# Antibody Fv design against arsenate reductase

The target is arsenate reductase: MQIYHNPRCSKSRTALEQAEAFAEKQGESLEVIEYLKTPPTLAELKTLAKQLDTPLRSLVRENEDEYAQLNLAAASDDALLKAIAEHPKLLQRPVLVRDGKATIGRTPEALDAFLK

The starting Fv, numbered sequentially along each chain: VH: QVQLVQSGAEVKKPGASVKVSCKASGYTFTSFEIHWVRQAPGQGLEWMGTIVIKRDFINYAQKFQGRVSMTRDTSTSTVYMELSSLRYEDTAVYYCARQASLRIRTPDGYLPTGLDYWGQGTLVTVSS VL: QSVLTQPASVSGSPGQSITISCTGTSSNVIDEDDLSWYQQHPGKAPKLMIYELSKRPSGVSSRFSGSKSGNTASLTISGLQAEDEADYYCFSEGDFDDPVFGGGTKLTVL

Backbone model:
Amino acid sequence: MQIYHNPRCSKSRTALEQAEAFAEKQGESLEVIEYLKTPPTLAELKTLAKQLDTPLRSLVRENEDEYAQLNLAAASDDALLKAIAEHPKLLQRPVLVRDGKATIGRTPEALDAFLK
Amino acid sequence: QVQLVQSGAEVKKPGASVKVSCKASGYTFTSFEIHWVRQAPGQGLEWMGTIVIKRDFINYAQKFQGRVSMTRDTSTSTVYMELSSLRYEDTAVYYCARQASLRIRTPDGYLPTGLDYWGQGTLVTVSS
Amino acid sequence: QSVLTQPASVSGSPGQSITISCTGTSSNVIDEDDLSWYQQHPGKAPKLMIYELSKRPSGVSSRFSGSKSGNTASLTISGLQAEDEADYYCFSEGDFDDPVFGGGTKLTVL
């Protein structure tokens, strides 16, 4: 299992704790990806987009300055993924990946549904 | 019962340092974060930083970066906030408050994700 | 200066409903999943009234409710009572900017 993590985000920290507890119970490993230090490539982002249980646009943070500066409200899916690859702080977090599926783990409901 | 008990009031001179303690009881200390929040006389609440107990991860408010240090002692369930190079404007009541790091289930859902329990506050007065 | 703007004061009479606003900026958009509200009586520590925009902790009266419209969160107090006279703060967390309290609103019950 993987988590795309930002330790400065409280929701990302909560998701990491729940993911660690789940992985320990299942006897599986958890890879923690601090995506601001180790940015995902465009290819990795395309894979995440296919695995995601929500629309691709949910992967982009709308409150970042780059969102407005790059006019991402009008952007195509390809342009969104390229923007995230070039500006990793645009990535919505946390993203959990397990068994070819991904979710944005910002709510207890999303985490509980994914980590079962 | 959940409690956060802070050390007593302090009077300091400009340029000194102060270290405030916050002792937690009645809950699993390592499952929570501790925030430090201050309030100058007649003013609003000001966030100073967060310490994640389990990972010893600290996020300092940019305003206090270089002057504030947060530590914890899991053996005594206590966190510490130290503010150095004190100025008159650092006169304030200093609070610790907890936030859940883990989704803890209750009969009604999950524990609140806000700052649900606060210490009583510690008055720090900076005076000549 | 807080990036979360609250009115300095609001007032109401017993039994009325009042609303306290908390407005972010274009670069500090309120995330409904991490907005909380705190009540503070004089000389007391703050008390959590609302978390995750609209959820009440156990023991908080249903007279308190939270909502959002655009980039403005609102705390609504129905059936206003004398003990509701206090200061009220919104609080929002961010990744790249520090977590921040609103400037605070003094509620007076007339």

All structures and binding changes here are computational predictions, not experimental observations.

## The heavy-chain loops and the edge of CDR-L3

Heavy Tyr110→Arg/light Gly94→Arg is predicted to disfavor binding relative to the starting design. Tyr110, in CDR-H3, only grazes target Asp112, and Gly94, in CDR-L3, has no stable contact. Neither arginine finds a partner, and the pose shifts. Adding unpaired positive charge near a site rich in arginine and lysine may be the cost, but the two edits cannot be separated.

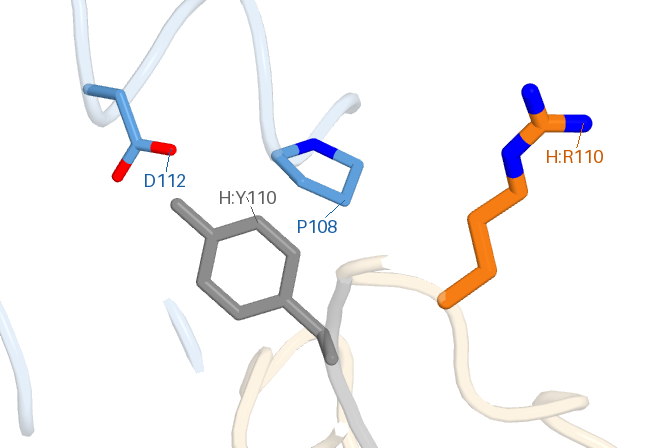
Heavy Tyr110→Arg near target Pro108 and Asp112, with the old side chain gray, the new one orange and target residues blue. Only one of the repeated predictions is pictured each time, with dashes for its possible hydrogen bonds; some don't hold up in repeat predictions, and the text doesn't count them.

Heavy Val52→Asp weakens predicted binding. This CDR-H2 valine lies just within reach of target Arg13, so an aspartate might seem a natural partner, yet the variant has no reliable pose. Heavy Glu33 already pairs with Arg13, and a second carboxylate may be poorly accommodated, though no contacts are available to test that idea.

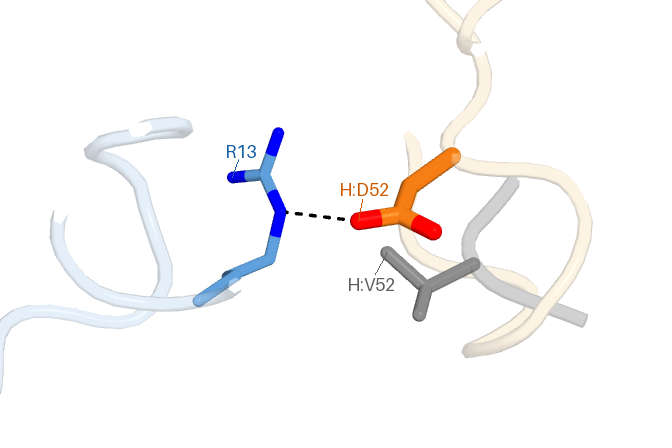
Heavy Val52→Asp beside target Arg13.

Following heavy Ser101→Arg/Arg103→Gly, both in CDR-H3, predicted binding is reduced. Ser101 only brushes target Thr14 and Glu17, while Arg101 forms a salt bridge with Glu17. However, the pose shifts and heavy Arg55 loses its own bridge to that glutamate. Gly103 also gives up the arginine's packing on target Thr14 and Pro108, so the variant appears to swap one salt bridge for another while shedding contact surface.

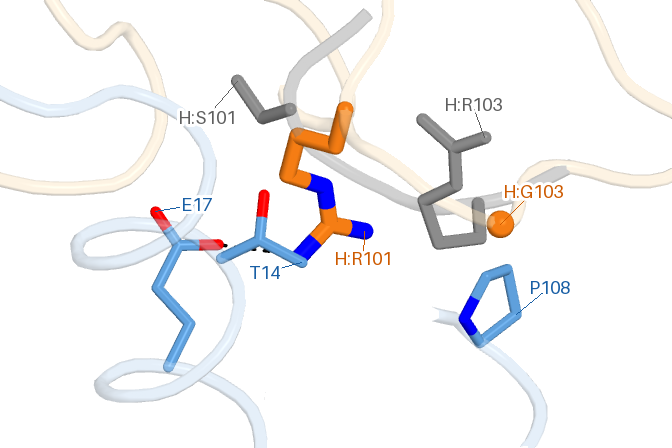
Heavy Ser101→Arg/Arg103→Gly with target Thr14, Glu17 and Pro108, the old binder overlaid on the new pose.

With heavy Arg103→Trp, the modelled interface is likely better than that of the starting design. Tryptophan keeps the packing on target Thr14 and Pro108 and extends it to Thr107. A broad, rigid ring plausibly covers these threonine and proline surfaces better than a flexible, charged chain. Elsewhere, heavy Arg105 gains a salt bridge with target Asp112, and heavy Asn59 a hydrogen bond to the backbone of target Pro7. This variant becomes the best design so far.

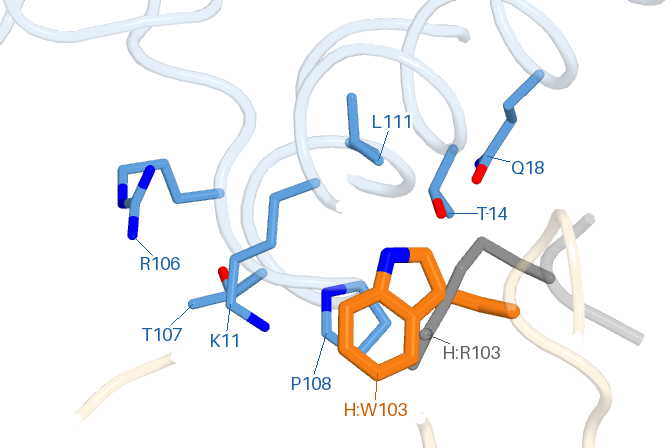
Heavy Arg103→Trp among target Lys11, Thr14, Gln18, Arg106, Thr107, Pro108 and Leu111.

Heavy Phe57→Ile, in CDR-H2, is predicted to disfavor binding. Phenylalanine rests on target Pro7, whereas isoleucine makes no lasting contact, and the new Asn59 and Arg105 interactions disappear too. Aromatic faces stack well on proline, and a shorter, branched side chain probably cannot fill the same space. Phe57 stays.

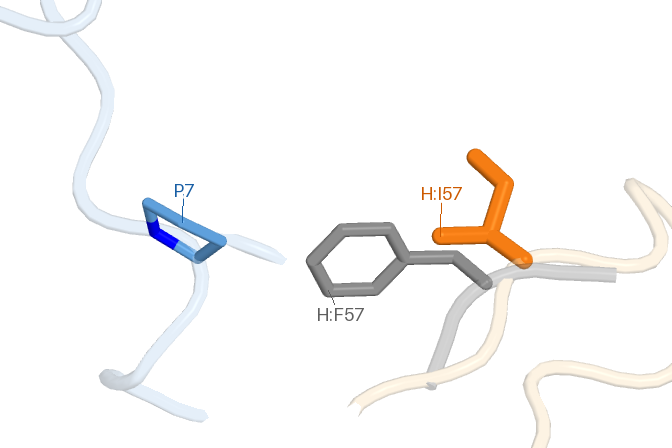
Heavy Phe57→Ile next to target Pro7.

Heavy Leu102→Ile leaves predicted binding about unchanged. Leucine packs against target Glu17, and isoleucine touches both Glu17 and Gln18, while the backbone of heavy Trp103 gains a hydrogen bond to Gln18. The extra contacts bring no clear benefit, suggesting that either aliphatic shape suits this spot. The best design so far keeps leucine.

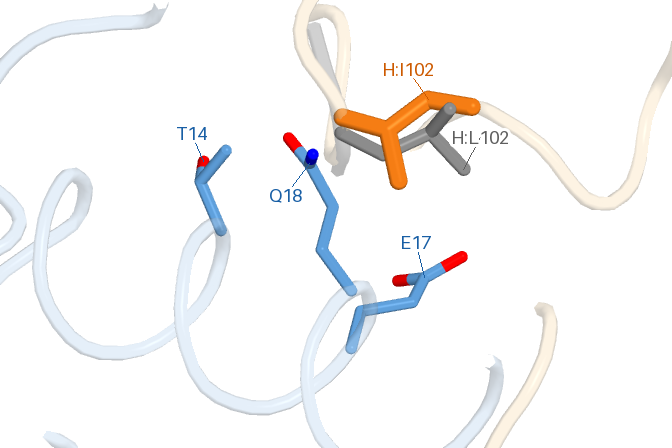
Heavy Leu102→Ile beside target Thr14, Glu17 and Gln18.

## The surface around target Ser10 and Lys11

Following heavy Tyr110→His/light Asp33→Lys, modelled binding is reduced. In the best design so far, Tyr110 packs on target Pro108, and Asp33, in CDR-L1, lies against target Lys11 and forms a salt bridge with Arg106. His110 loses its contact, and Lys33 only skims target Lys11 and Glu109. The pose shifts, and light Glu52 loses its bridge to Lys11. Reversing a charge beside two basic residues is a plausible cause, although the histidine may contribute.

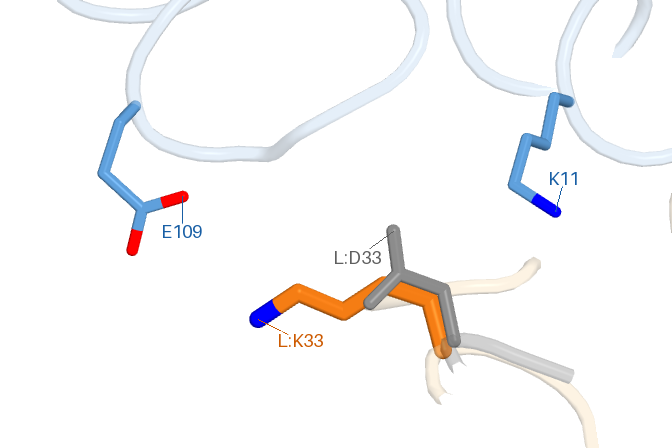
Light Asp33→Lys with target Lys11 and Glu109, the old binder overlaid on the new pose.

For heavy Leu102→Ile/Thr113→Tyr, the predicted interface is likely better than that of the best design so far. Ile102 again adds contact with target Gln18. Thr113, in CDR-H3, has no stable contact, but tyrosine packs on target Ser10, Lys11 and Thr14 and hydrogen-bonds to Thr14 and the backbones of Ser10 and Lys11. Its ring and hydroxyl suit a surface that offers both packing and polar groups. Since Leu102→Ile alone is neutral, the tyrosine probably supplies the gain. Both edits are carried forward.

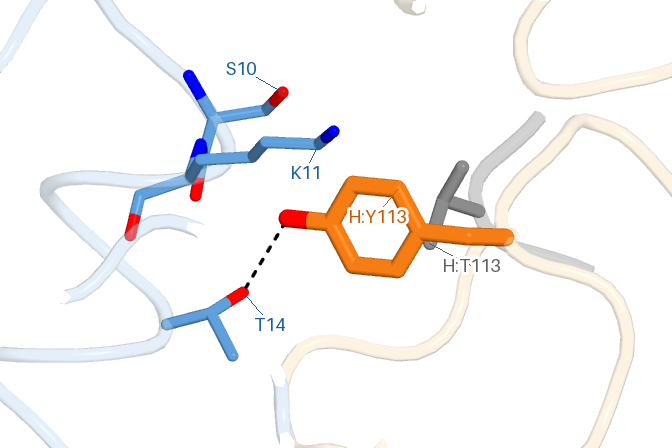
Heavy Thr113→Tyr against target Ser10, Lys11 and Thr14.

Heavy Tyr110→His/light Glu93→Arg is expected to disfavor binding. Histidine still packs on target Pro108 but lacks the hydrogen bond that tyrosine now makes to target Asp112. Glu93, in CDR-L3, hydrogen-bonds to both the side chain and backbone of target Ser10, which arginine hardly reaches. Either loss could matter, and a new salt bridge from light Asp34 to target Arg106 does not compensate.

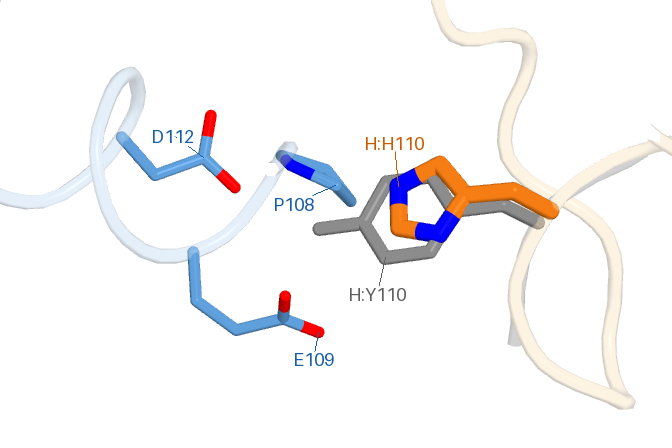
Heavy Tyr110→His near target Pro108, Glu109 and Asp112.

## Aromatic contacts in CDR-H2, CDR-H3 and CDR-L3

Heavy Phe57→Tyr leaves computed binding essentially unchanged. Both rings pack on target Pro7 and Arg13, and the tyrosine hydroxyl adds a hydrogen bond to the Pro7 backbone. Together with the isoleucine result, this suggests that the ring is what counts. The new bond may only repay the cost of taking the hydroxyl out of water. Phenylalanine is retained.

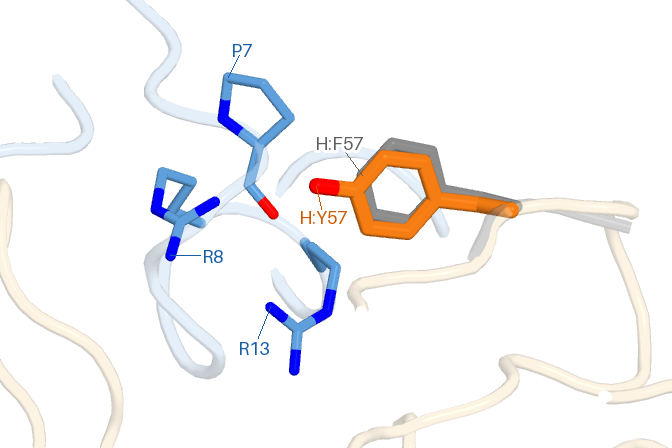
Heavy Phe57→Tyr with target Pro7, Arg8 and Arg13.

Following heavy Trp103→Val/light Glu93→Ser, predicted binding is reduced. Tryptophan spans target Lys11, Thr14, Thr107 and Pro108. Of these, valine reaches only Pro108, although it packs on target Gln18 and keeps the backbone hydrogen bond there. Ser93 loses hold of target Ser10, and heavy Tyr113 loses its bonds to the target backbone. Both replacements seem too short for their sites, but their shares of the loss are unknown.

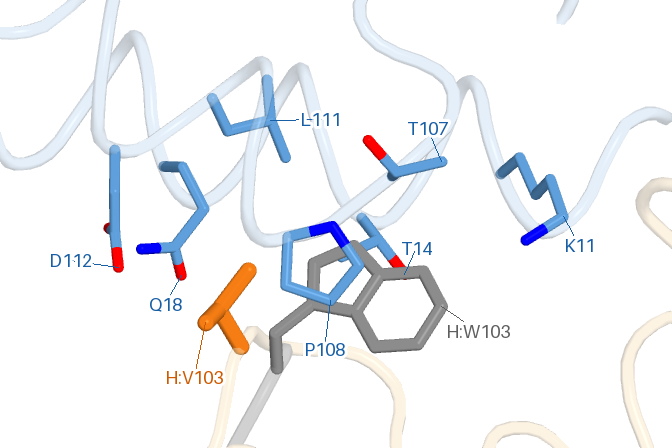
Heavy Trp103→Val among target Lys11, Thr14, Gln18, Thr107, Pro108, Leu111 and Asp112.

With light Phe96→Lys, the predicted interface is likely on a par with the best design so far. This CDR-L3 phenylalanine packs on target Leu36 and Lys89. Lysine drops that packing and brings its positive charge close to Lys89, which would ordinarily be unfavorable. Light Asp34 gains a salt bridge with target Arg106 and may offset the loss, but the contacts do not fully explain the tie. The edit is not kept.

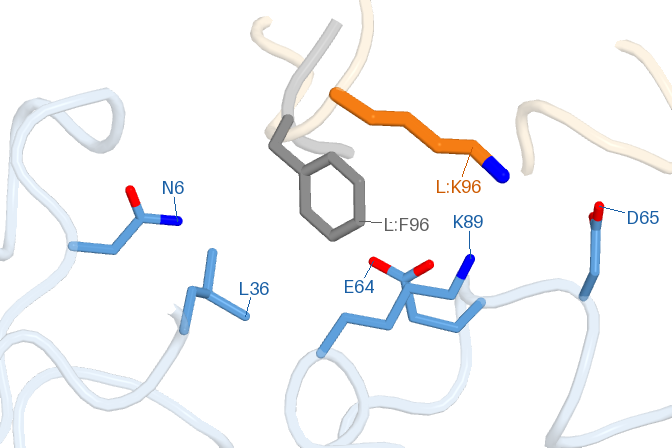
Light Phe96→Lys near target Asn6, Leu36, Glu64, Asp65 and Lys89.

## The base of CDR-H3 and the polar residues of CDR-L3

Heavy Gly114→Thr has a neutral influence on predicted binding. Neither residue makes a stable contact with the target. Elsewhere, heavy Lys54 gains a salt bridge with target Glu17 while light Glu52 loses one with target Lys11, and one hydrogen bond is traded for another. These indirect changes seem to cancel, and glycine remains.

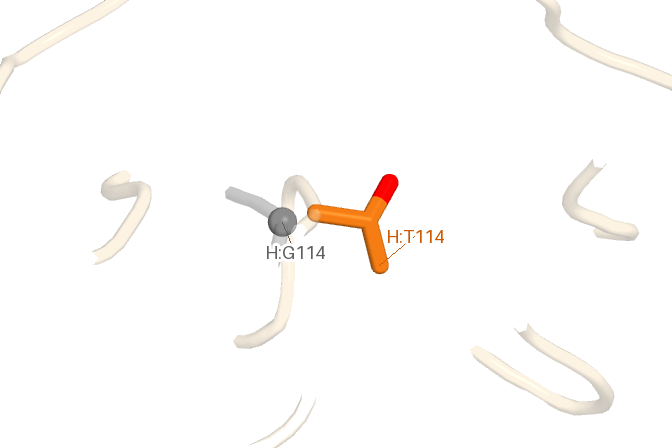
Heavy Gly114→Thr, with no target residue close enough to be drawn.

Light Asp95→Ser/Asp97→Gln leaves modelled binding much the same. Asp95 forms a salt bridge with target Arg61 but also sits near the like charge of target Glu64. Serine hydrogen-bonds to both, so the lost attraction may be balanced by the relieved repulsion. Position 97 only grazes target Arg8 with either side chain. Neither edit is adopted.

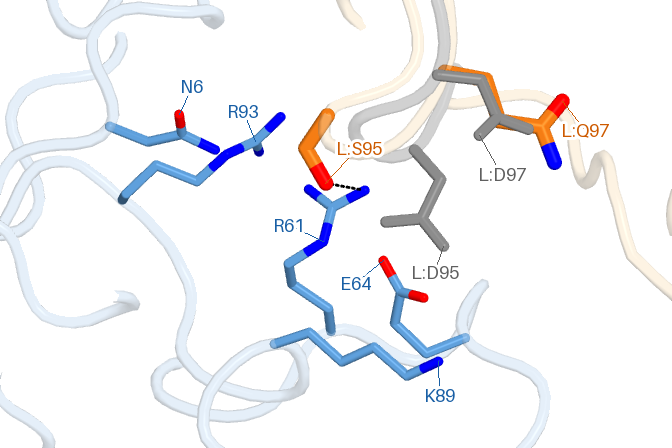
Light Asp95→Ser/Asp97→Gln with target Asn6, Arg61, Glu64, Lys89 and Arg93.

Following heavy Gln99→Lys, predicted binding is about unaltered. Glutamine, at the start of CDR-H3, has only marginal contact with target Ser10, while lysine hydrogen-bonds to it. At the same time, light Glu93 loses both of its hydrogen bonds to that serine. Ser10 appears simply to change partners, and the best design so far stands.

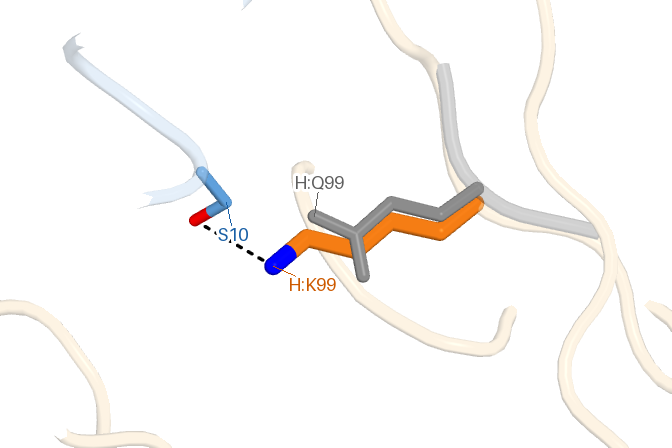
Heavy Gln99→Lys beside target Ser10.

## CDR-H3 along the target helices

For heavy Trp103→Val/Tyr110→Arg, the predicted interface is likely far worse than that of the best design so far. Valine again gives up the packing on target Lys11, Thr14 and Thr107. Arg110 stays against target Pro108, but loses the tyrosine's hydrogen bond to target Asp112 and forms no salt bridge in its place. Heavy Phe57 and Tyr113 also lose contacts. Removing two rings from around Pro108 may loosen the whole loop, though neither edit is tested alone.

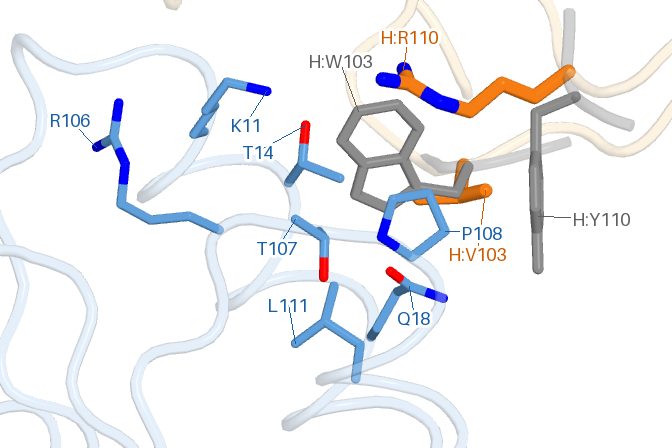
Heavy Trp103→Val/Tyr110→Arg among target Lys11, Thr14, Gln18, Arg106, Thr107, Pro108 and Leu111.

Heavy Tyr113→Thr/light Asp98→Pro is predicted to disfavor binding strongly. Threonine merely brushes target Lys11, abandoning the tyrosine's packing and hydrogen bonds across Ser10, Lys11 and Thr14. In CDR-L3, Pro98 cannot replace the salt bridge from aspartate to target Arg8, and light Glu93 also loses its bonds to Ser10. The result fits an important role for Tyr113, but the lost charge and proline's backbone constraint could add to the damage.

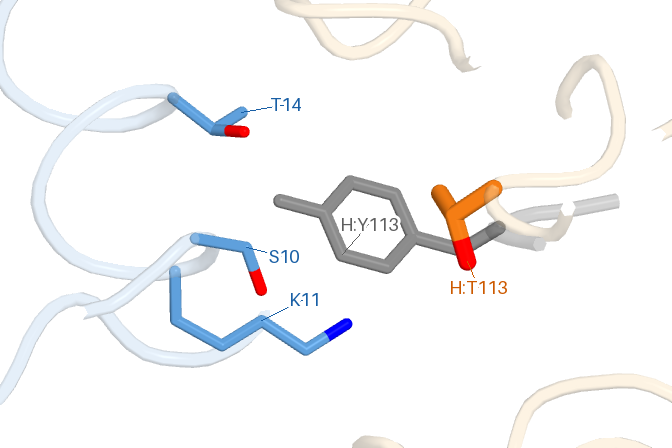
Heavy Tyr113→Thr with target Ser10, Lys11 and Thr14.

## What the target wants from a binder

The best design overall carries heavy Leu102→Ile/Arg103→Trp/Thr113→Tyr. It has a confidently modelled interface and is predicted to bind far better than the starting design.

Its sequence is: VH: QVQLVQSGAEVKKPGASVKVSCKASGYTFTSFEIHWVRQAPGQGLEWMGTIVIKRDFINYAQKFQGRVSMTRDTSTSTVYMELSSLRYEDTAVYYCARQASIWIRTPDGYLPYGLDYWGQGTLVTVSS VL: QSVLTQPASVSGSPGQSITISCTGTSSNVIDEDDLSWYQQHPGKAPKLMIYELSKRPSGVSSRFSGSKSGNTASLTISGLQAEDEADYYCFSEGDFDDPVFGGGTKLTVL

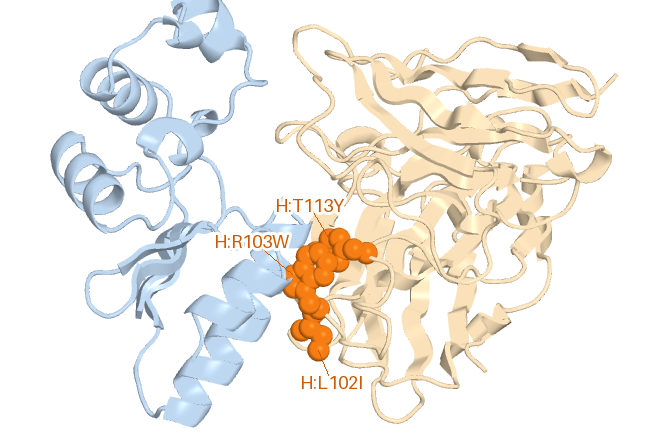
The final complex, with the target pale blue, the binder pale orange and side chains that differ from the start shown as orange spheres.

The predictions favor large aromatic side chains in CDR-H3: tryptophan at heavy 103, covering target Lys11, Thr14, Thr107 and Pro108, and tyrosine at heavy 113, packing and hydrogen-bonding along target Ser10, Lys11 and Thr14. Heavy 57 also needs a ring, phenylalanine or tyrosine, over target Pro7. Heavy Tyr110 looks worth keeping for target Pro108 and Asp112, although it is only ever replaced alongside another edit. Heavy 102 accepts leucine or isoleucine.

Around these rings, the model pairs heavy Glu33 with target Arg13, heavy Arg55 with Glu20 and heavy Arg105 with Asp112. Acidic light-chain residues meet the target's basic ones: light Asp31 with Arg61, light Glu52 with Lys11 and light Asp98 with Arg8. Most of these pairs are not tested directly. Heavy 99 and 114 and light 95 to 97 tolerate the substitutions tried, with no predicted gain.

The predictions argue against shrinking the heavy-chain rings and against aspartate at heavy 52. Variants with a positive charge at light 33, 93 or 94 also fare worse, though each includes a heavy Tyr110 edit. An extra hydrogen bond or salt bridge is no assurance of stronger predicted binding, especially when it displaces an existing partner. The gains come with rings that reach several target residues at once.